Biochemist: An arginine stands out on one strand of our target, the DUF1902 domain-containing protein from an unclassified Nitrospira. The binder is a nanobody, and both chains are numbered sequentially.

The target is: MKKPASVTLNVLGVREGETWCAIALEMSLLGYGKTFEKAFEDLQETIIAQVTYAIDHHQTIDHIFIPAEPHYFELHARLKSEALKNRFLNRIQSQQTVYRVGSMRVPRIKASSRPEPQPVS

The starting nanobody is: QVQLQESGGGLVQAGGSLRLSCAASGNISSINIMGWYRQAPGKEREFVASIYSAGYKEYADSVKGRFTISRDNAKNTVYLQMNSLKPEDTAVYYCAVTLSSLGGDSDDYDYWGQGTQVTVSS

Co-folded model of the target and the binder:
Amino acid sequence: MKKPASVTLNVLGVREGETWCAIALEMSLLGYGKTFEKAFEDLQETIIAQVTYAIDHHQTIDHIFIPAEPHYFELHARLKSEALKNRFLNRIQSQQTVYRVGSMRVPRIKASSRPEPQPVS
Amino acid sequence: QVQLQESGGGLVQAGGSLRLSCAASGNISSINIMGWYRQAPGKEREFVASIYSAGYKEYADSVKGRFTISRDNAKNTVYLQMNSLKPEDTAVYYCAVTLSSLGGDSDDYDYWGQGTQVTVSS
Repeated sequence: MKKPASVTLNVLGVREGETWCAIALEMSLLGYGKTFEKAFEDLQETIIAQVTYAIDHHQTIDHIFIPAEPHYFELHARLKSEALKNRFLNRIQSQQTVYRVGSMRVPRIKASSRPEPQPVS
Repeated sequence: QVQLQESGGGLVQAGGSLRLSCAASGNISSINIMGWYRQAPGKEREFVASIYSAGYKEYADSVKGRFTISRDNAKNTVYLQMNSLKPEDTAVYYCAVTLSSLGGDSDDYDYWGQGTQVTVSS
């Protein structure tokens, strides 16, 4: 079955005080919110906006695709392993008060079909 | 563990409008993508429209300008407003969702509805 092209990202959520931060591990972008769900939404919006802007202005997106610091990858892997183990054992996964793991799909952004604005001289 | 309930299908004359709804219920965390697919008799299921939690929308070329997708994140509900309907739009319409959970790198949606019939007469 065919569906629109998308890219899957690994997401780590970290709560600092009363604010959640969502981190896309494959990118140097963050999202913030009062819940993990809001931080996730904010992160997705930021990614779509940044990539759309770069493509529409014929800019590279290499600077967006800078991996997060290695310790975030290591932490994500440990948390994911624990969560998957709990699912294998049919246990209720404990809701972490400080950390969350997830995955995010983002669309492959296509360049706008409209011409770029012409310079006014 | 997630159930999808479509509604709003029916019979309409060409040029008419219908609004489909799909509510997700059950043990729901966050829904990443909600979408609509359709299948006409003897054809493969095809993409119609999708909407991400951040509001980004995608449409099949055949429905652009005529169909509008929207979602209510608080109600975990997606809508498809179908205007200027054509006989070619006749199909069973399926709701689908992808959750923001720990999952494999799957190309498929996590959950599918049972479908609702849309019939557009000449």

How does it meet that arginine?

Structural biologist: The arginine, R105, touches all three binder CDRs. CDR2 also reaches the target helix bearing Q44, while the framework meets the target's N-terminus. Every structure and binding effect we discuss is computed, not measured.

Biochemist: The first round is Y52->H, in CDR2. What happens?

Structural biologist: Predicted binding is weaker. The parent's tyrosine lies against target Q44, R105, V106 and P107, spanning helix and strand. The histidine variant cannot be placed reliably, but a smaller, more polar ring may cover that surface poorly.

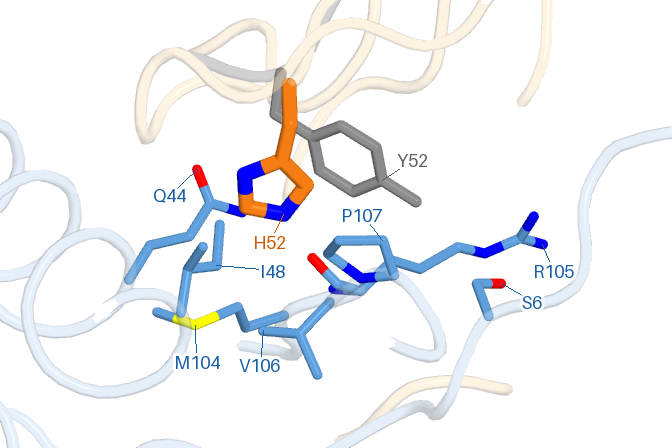
Y52->H, overlaid on the parent's pose near target Q44, R105 and P107, with the old side chain gray, the new one orange and target residues blue. Here and below, any dashes link polar atoms that lie close in one sampled model; the discussion ignores those that don't recur across predictions.

Biochemist: And S30->R + L102->P, in CDR1 and CDR3?

Structural biologist: The pair comes out behind in the prediction. Binder S30 only grazes target E37, while L102 rests against target K80, A83 and V101. The variant's position is uncertain. Proline could distort CDR3, but I cannot separate the two mutations.

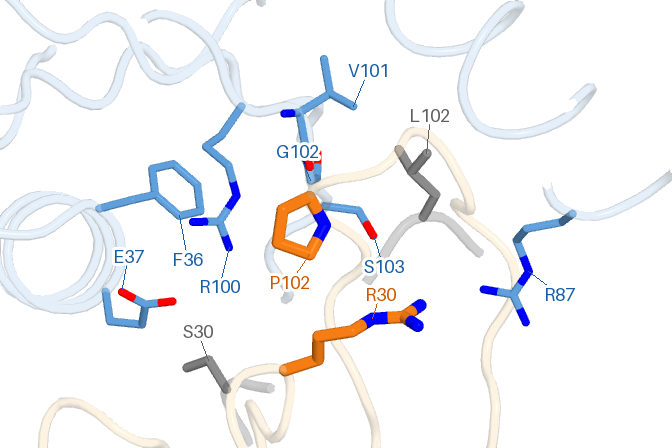
S30->R + L102->P, overlaid on the parent's pose, with target E37, R87 and V101.

Biochemist: What about L102->V alone?

Structural biologist: Predicted binding is about the same, so the parent sequence keeps leucine. Valine retains target K80, A83 and V101 and adds L84. This largely nonpolar patch seems to accept either aliphatic side chain.

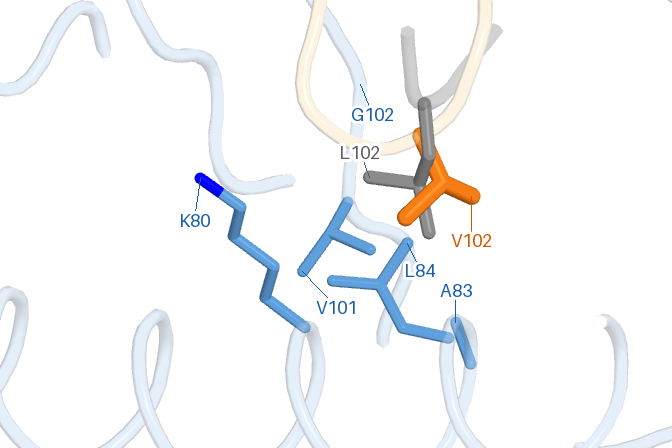
L102->V beside target K80, A83, L84 and V101.

Biochemist: Further along CDR3, how does D108->Y fare?

Structural biologist: It is predicted to diminish binding. Binder D108 has a backbone-mediated hydrogen bond with target R105, and the tyrosine variant yields no dependable arrangement. A bulky neutral ring may suit these basic surroundings less than a small acid.

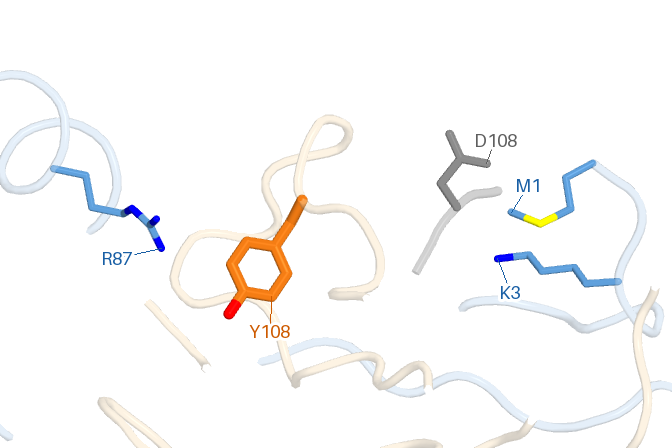
D108->Y, overlaid on the parent's pose, with target M1, K3 and R87.

Biochemist: What does Y56->V do in CDR2?

Structural biologist: That is a predicted loss. The tyrosine covers target I48 and P107. The variant's contacts are uncertain, though valine is probably too short to span those two hydrophobic residues.

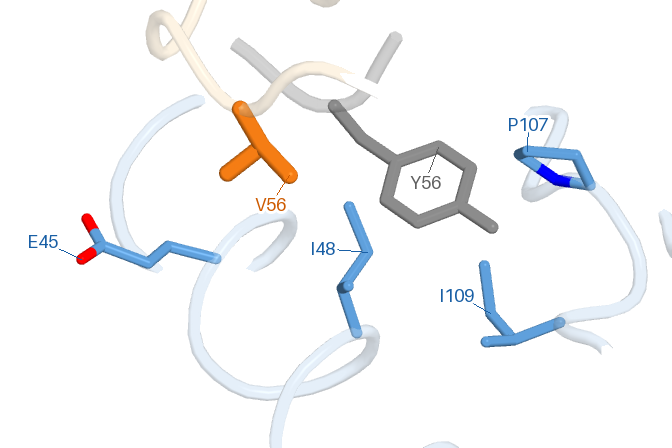
Y56->V near target I48, P107 and I109.

Biochemist: How about Y52->R?

Structural biologist: Arginine comes out behind in the prediction. No trustworthy complex emerges to replace the tyrosine's contacts with target Q44 and R105 through P107. Positive charge beside target R105 is plausibly unwelcome.

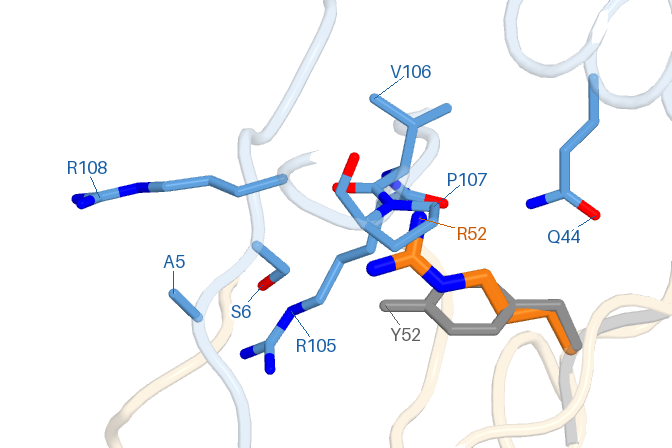
Y52->R, overlaid on the parent's pose, with target Q44, R105, V106 and P107.

Biochemist: And Y52->K?

Structural biologist: Predicted binding is weaker here too, again without a settled placement. Lysine brings the same charge and lacks the flat face that tyrosine offers target V106 and P107, so both charge and shape may matter.

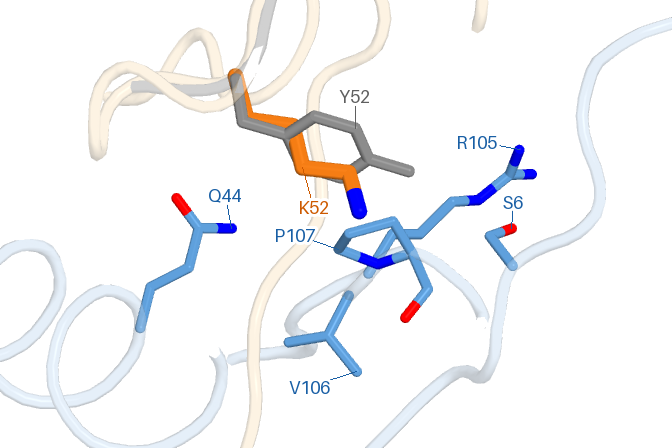
Y52->K, overlaid on the parent's pose, with target Q44, R105, V106 and P107.

Biochemist: What follows from S101->D, in CDR3?

Structural biologist: It is predicted to boost binding and enters the parent sequence. Aspartate keeps serine's backbone-mediated hydrogen bond with target S103 and adds one between the two main chains. Binder N32 gains a bond to the backbone of target R105, while binder L102 loses target V101. I infer a better fit along the strand, perhaps helped by target R87 near the new acid.

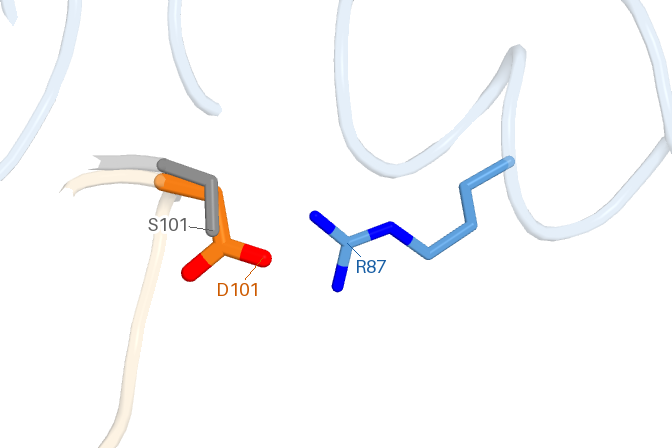
S101->D with target R87.

Biochemist: What does the Y52->F mutation do?

Structural biologist: It gives a predicted loss. Phenylalanine keeps target V106 and P107 but lets go of Q44 and R105. The binder shifts, and its D110 forms a salt bridge with target K3. Only a hydroxyl is removed, suggesting that it helps seat the ring, although the parent shows no specific hydrogen bond for it.

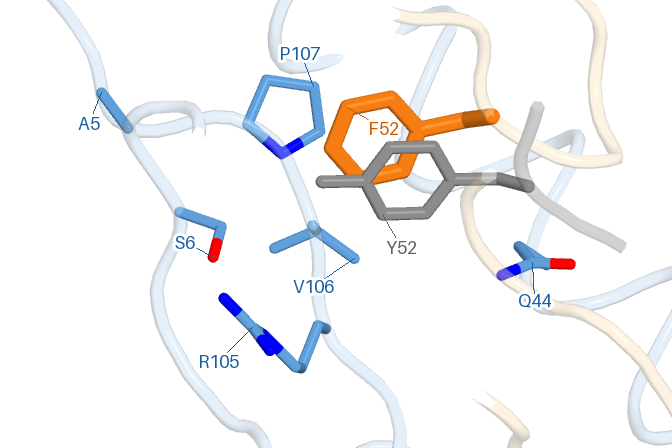
Y52->F among target Q44, R105, V106 and P107.

Biochemist: Take S100->L + G104->V, both in CDR3.

Structural biologist: Together they are predicted to diminish binding. Binder S100 touches target F40 and bonds main chain to main chain with target S103, while binder G104 just brushes target T8. The variant has no reliable placement. Added bulk might disturb the loop, but either mutation could be responsible.

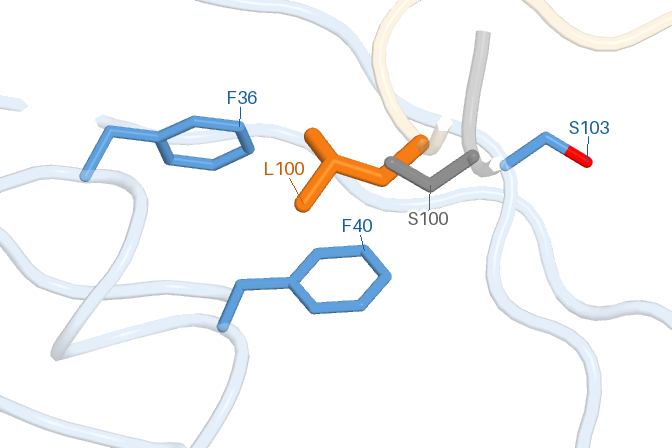
S100->L near target F36, F40 and S103.

Biochemist: What about A54->S, in CDR2?

Structural biologist: Predicted binding is weaker. Alanine sits against target Q44 and E45, with a backbone-mediated hydrogen bond to Q44. The serine variant's contacts are unresolved, so I can only suggest that this snug spot prefers a methyl to a polar group.

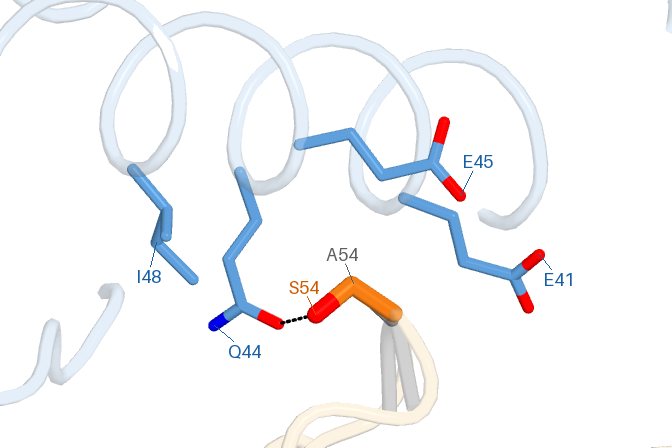
A54->S beside target E41, Q44, E45 and I48.

Biochemist: And G104->L on its own?

Structural biologist: It comes out behind in the prediction, with no clear binding geometry. Glycine's faint contact with target T8 explains little. The loop may have trouble accommodating a large hydrophobic side chain here.

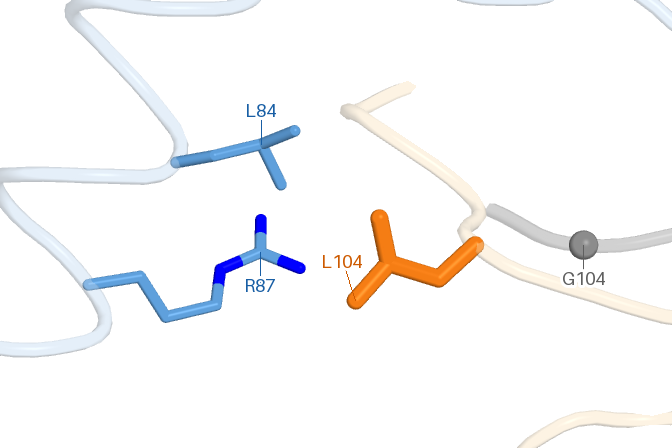
G104->L with target L84 and R87.

Biochemist: How does T98->D fare, near the start of CDR3?

Structural biologist: Predicted binding is stronger, and the parent sequence takes it up. Threonine simply touches target R105, whereas aspartate forms salt bridges with both R105 and K3. Binder G104 and D107 gain backbone-mediated bonds to target R105 and K3, respectively, although binder S53 loses a hydrogen bond to target Q44. An acid between two positive side chains is the likely benefit.

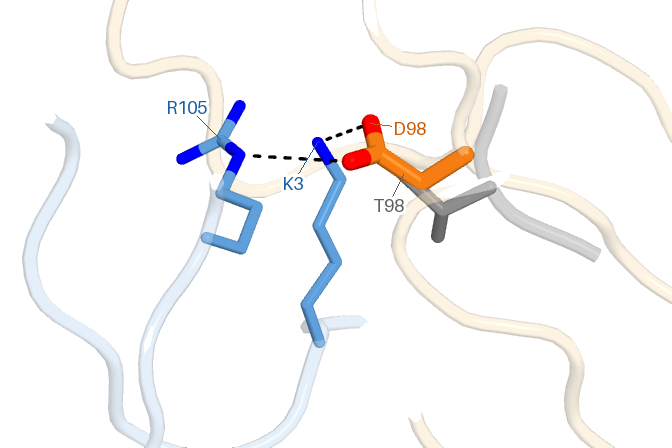
T98->D with target K3 and R105.

Biochemist: Next is S53->G + G104->S, in CDR2 and CDR3.

Structural biologist: That is a predicted gain, and both carry forward. Each position keeps its backbone-mediated hydrogen bond, binder 53 with target Q44 and binder 104 with target R105. Binder N32 gains such a bond with Q44, and binder L102 loses touch with target L84. These small changes do not clearly explain the gain, and neither mutation can take sole credit.

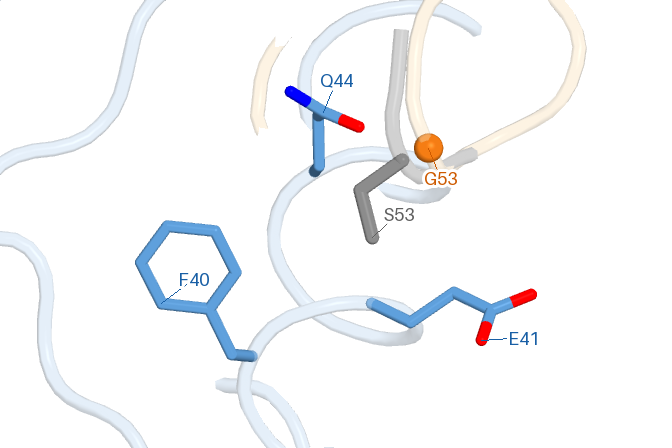
S53->G near target F40, E41 and Q44.

Biochemist: What happens with D101->F?

Structural biologist: Predicted binding is essentially unchanged, so aspartate stays. In the current parent it makes a salt bridge with target R87 and a hydrogen bond with target S103, while phenylalanine only skims both. Binder L102 trades target A83 for K80 and G102, which may compensate. The salt bridge appears dispensable.

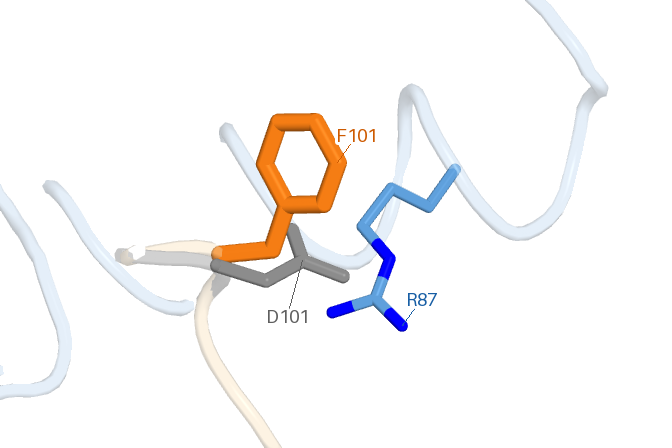
D101->F with target R87.

Biochemist: And A54->H + Y56->F, together in CDR2?

Structural biologist: They come out far behind in the prediction. In the parent, A54 nestles against target Q44 and E45, and Y56 lies over target I48, P107 and I109. The variant cannot be positioned with confidence. Histidine could crowd the helix, but the missing tyrosine hydroxyl might also matter.

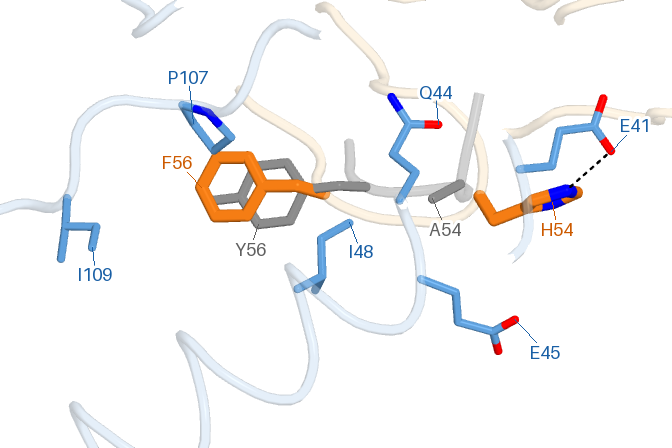
A54->H + Y56->F near target Q44, E45, I48, P107 and I109.

Biochemist: What does G53->T do?

Structural biologist: It is predicted to boost binding and joins the parent sequence. Threonine keeps the backbone-mediated bond with target Q44 and adds contact with E41, probably filling space that glycine leaves open. Binder S100 gains a hydrogen bond to the backbone of target S103, and binder L102 regains target L84, while binder N32 gives up its backbone-mediated bond with Q44.

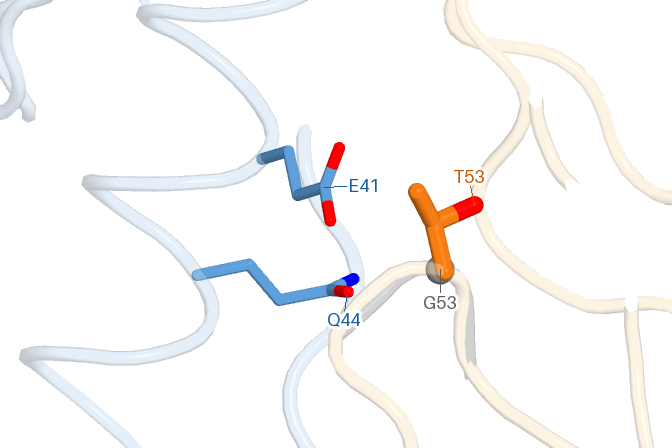
G53->T beside target E41 and Q44.

Biochemist: How about Y52->F + S100->W?

Structural biologist: Predicted binding is weaker, so the parent stands. Phenylalanine retains the tyrosine's partners and adds target P4 and S6. Tryptophan keeps serine's contact with target F40 and bond to S103, and spreads across target F36 and R100 through S103. More contact evidently need not help. Y52->F is a predicted loss alone in an earlier parent, so it may contribute, but tryptophan's own effect is unknown.

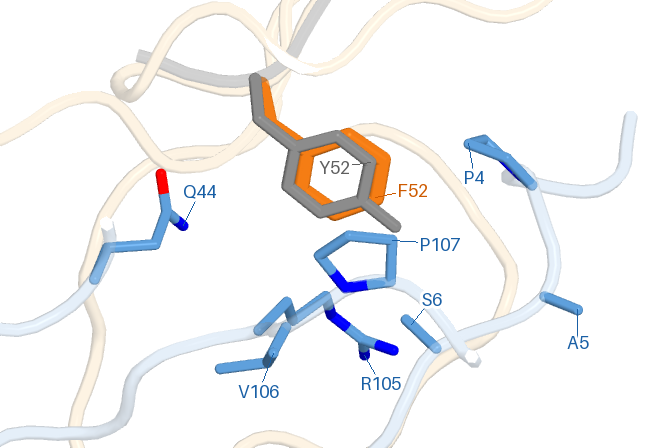
Y52->F among target P4, S6, Q44, R105, V106 and P107.

Biochemist: Which design is best overall?

Structural biologist: The one carrying S53->T + T98->D + S101->D + G104->S. Its predicted binding is far stronger than the starting nanobody's, with moderate confidence in the modelled interface.

Its sequence is: QVQLQESGGGLVQAGGSLRLSCAASGNISSINIMGWYRQAPGKEREFVASIYTAGYKEYADSVKGRFTISRDNAKNTVYLQMNSLKPEDTAVYYCAVDLSDLGSDSDDYDYWGQGTQVTVSS

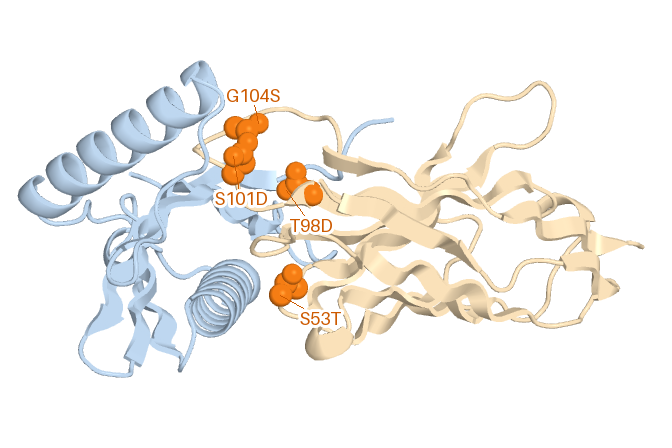
The whole final complex, with the target pale blue, the binder pale orange and side chains that differ from the start as orange spheres.

Biochemist: So what does this target want from a binder?

Structural biologist: The predictions favor acids facing its basic residues, above all binder D98 between target K3 and R105. Binder D101 pairs with target R87, though phenylalanine does about as well there, and aspartate is preferred to tyrosine at binder 108. CDR3 follows the target strand through backbone-mediated hydrogen bonds, with small residues at binder 100 and 104 and leucine or valine at 102. Framework Y37, R45 and W112 surround target M1.

In CDR2, they favor tyrosine at 52 against target Q44 and R105 through P107, and tyrosine at 56 over target I48 and P107. Threonine at 53 and alanine at 54 suit the helix around target E41, Q44 and E45. They argue against replacing binder Y52, even with phenylalanine, and against valine at 56, serine at 54 or a bulky hydrophobic residue at 104.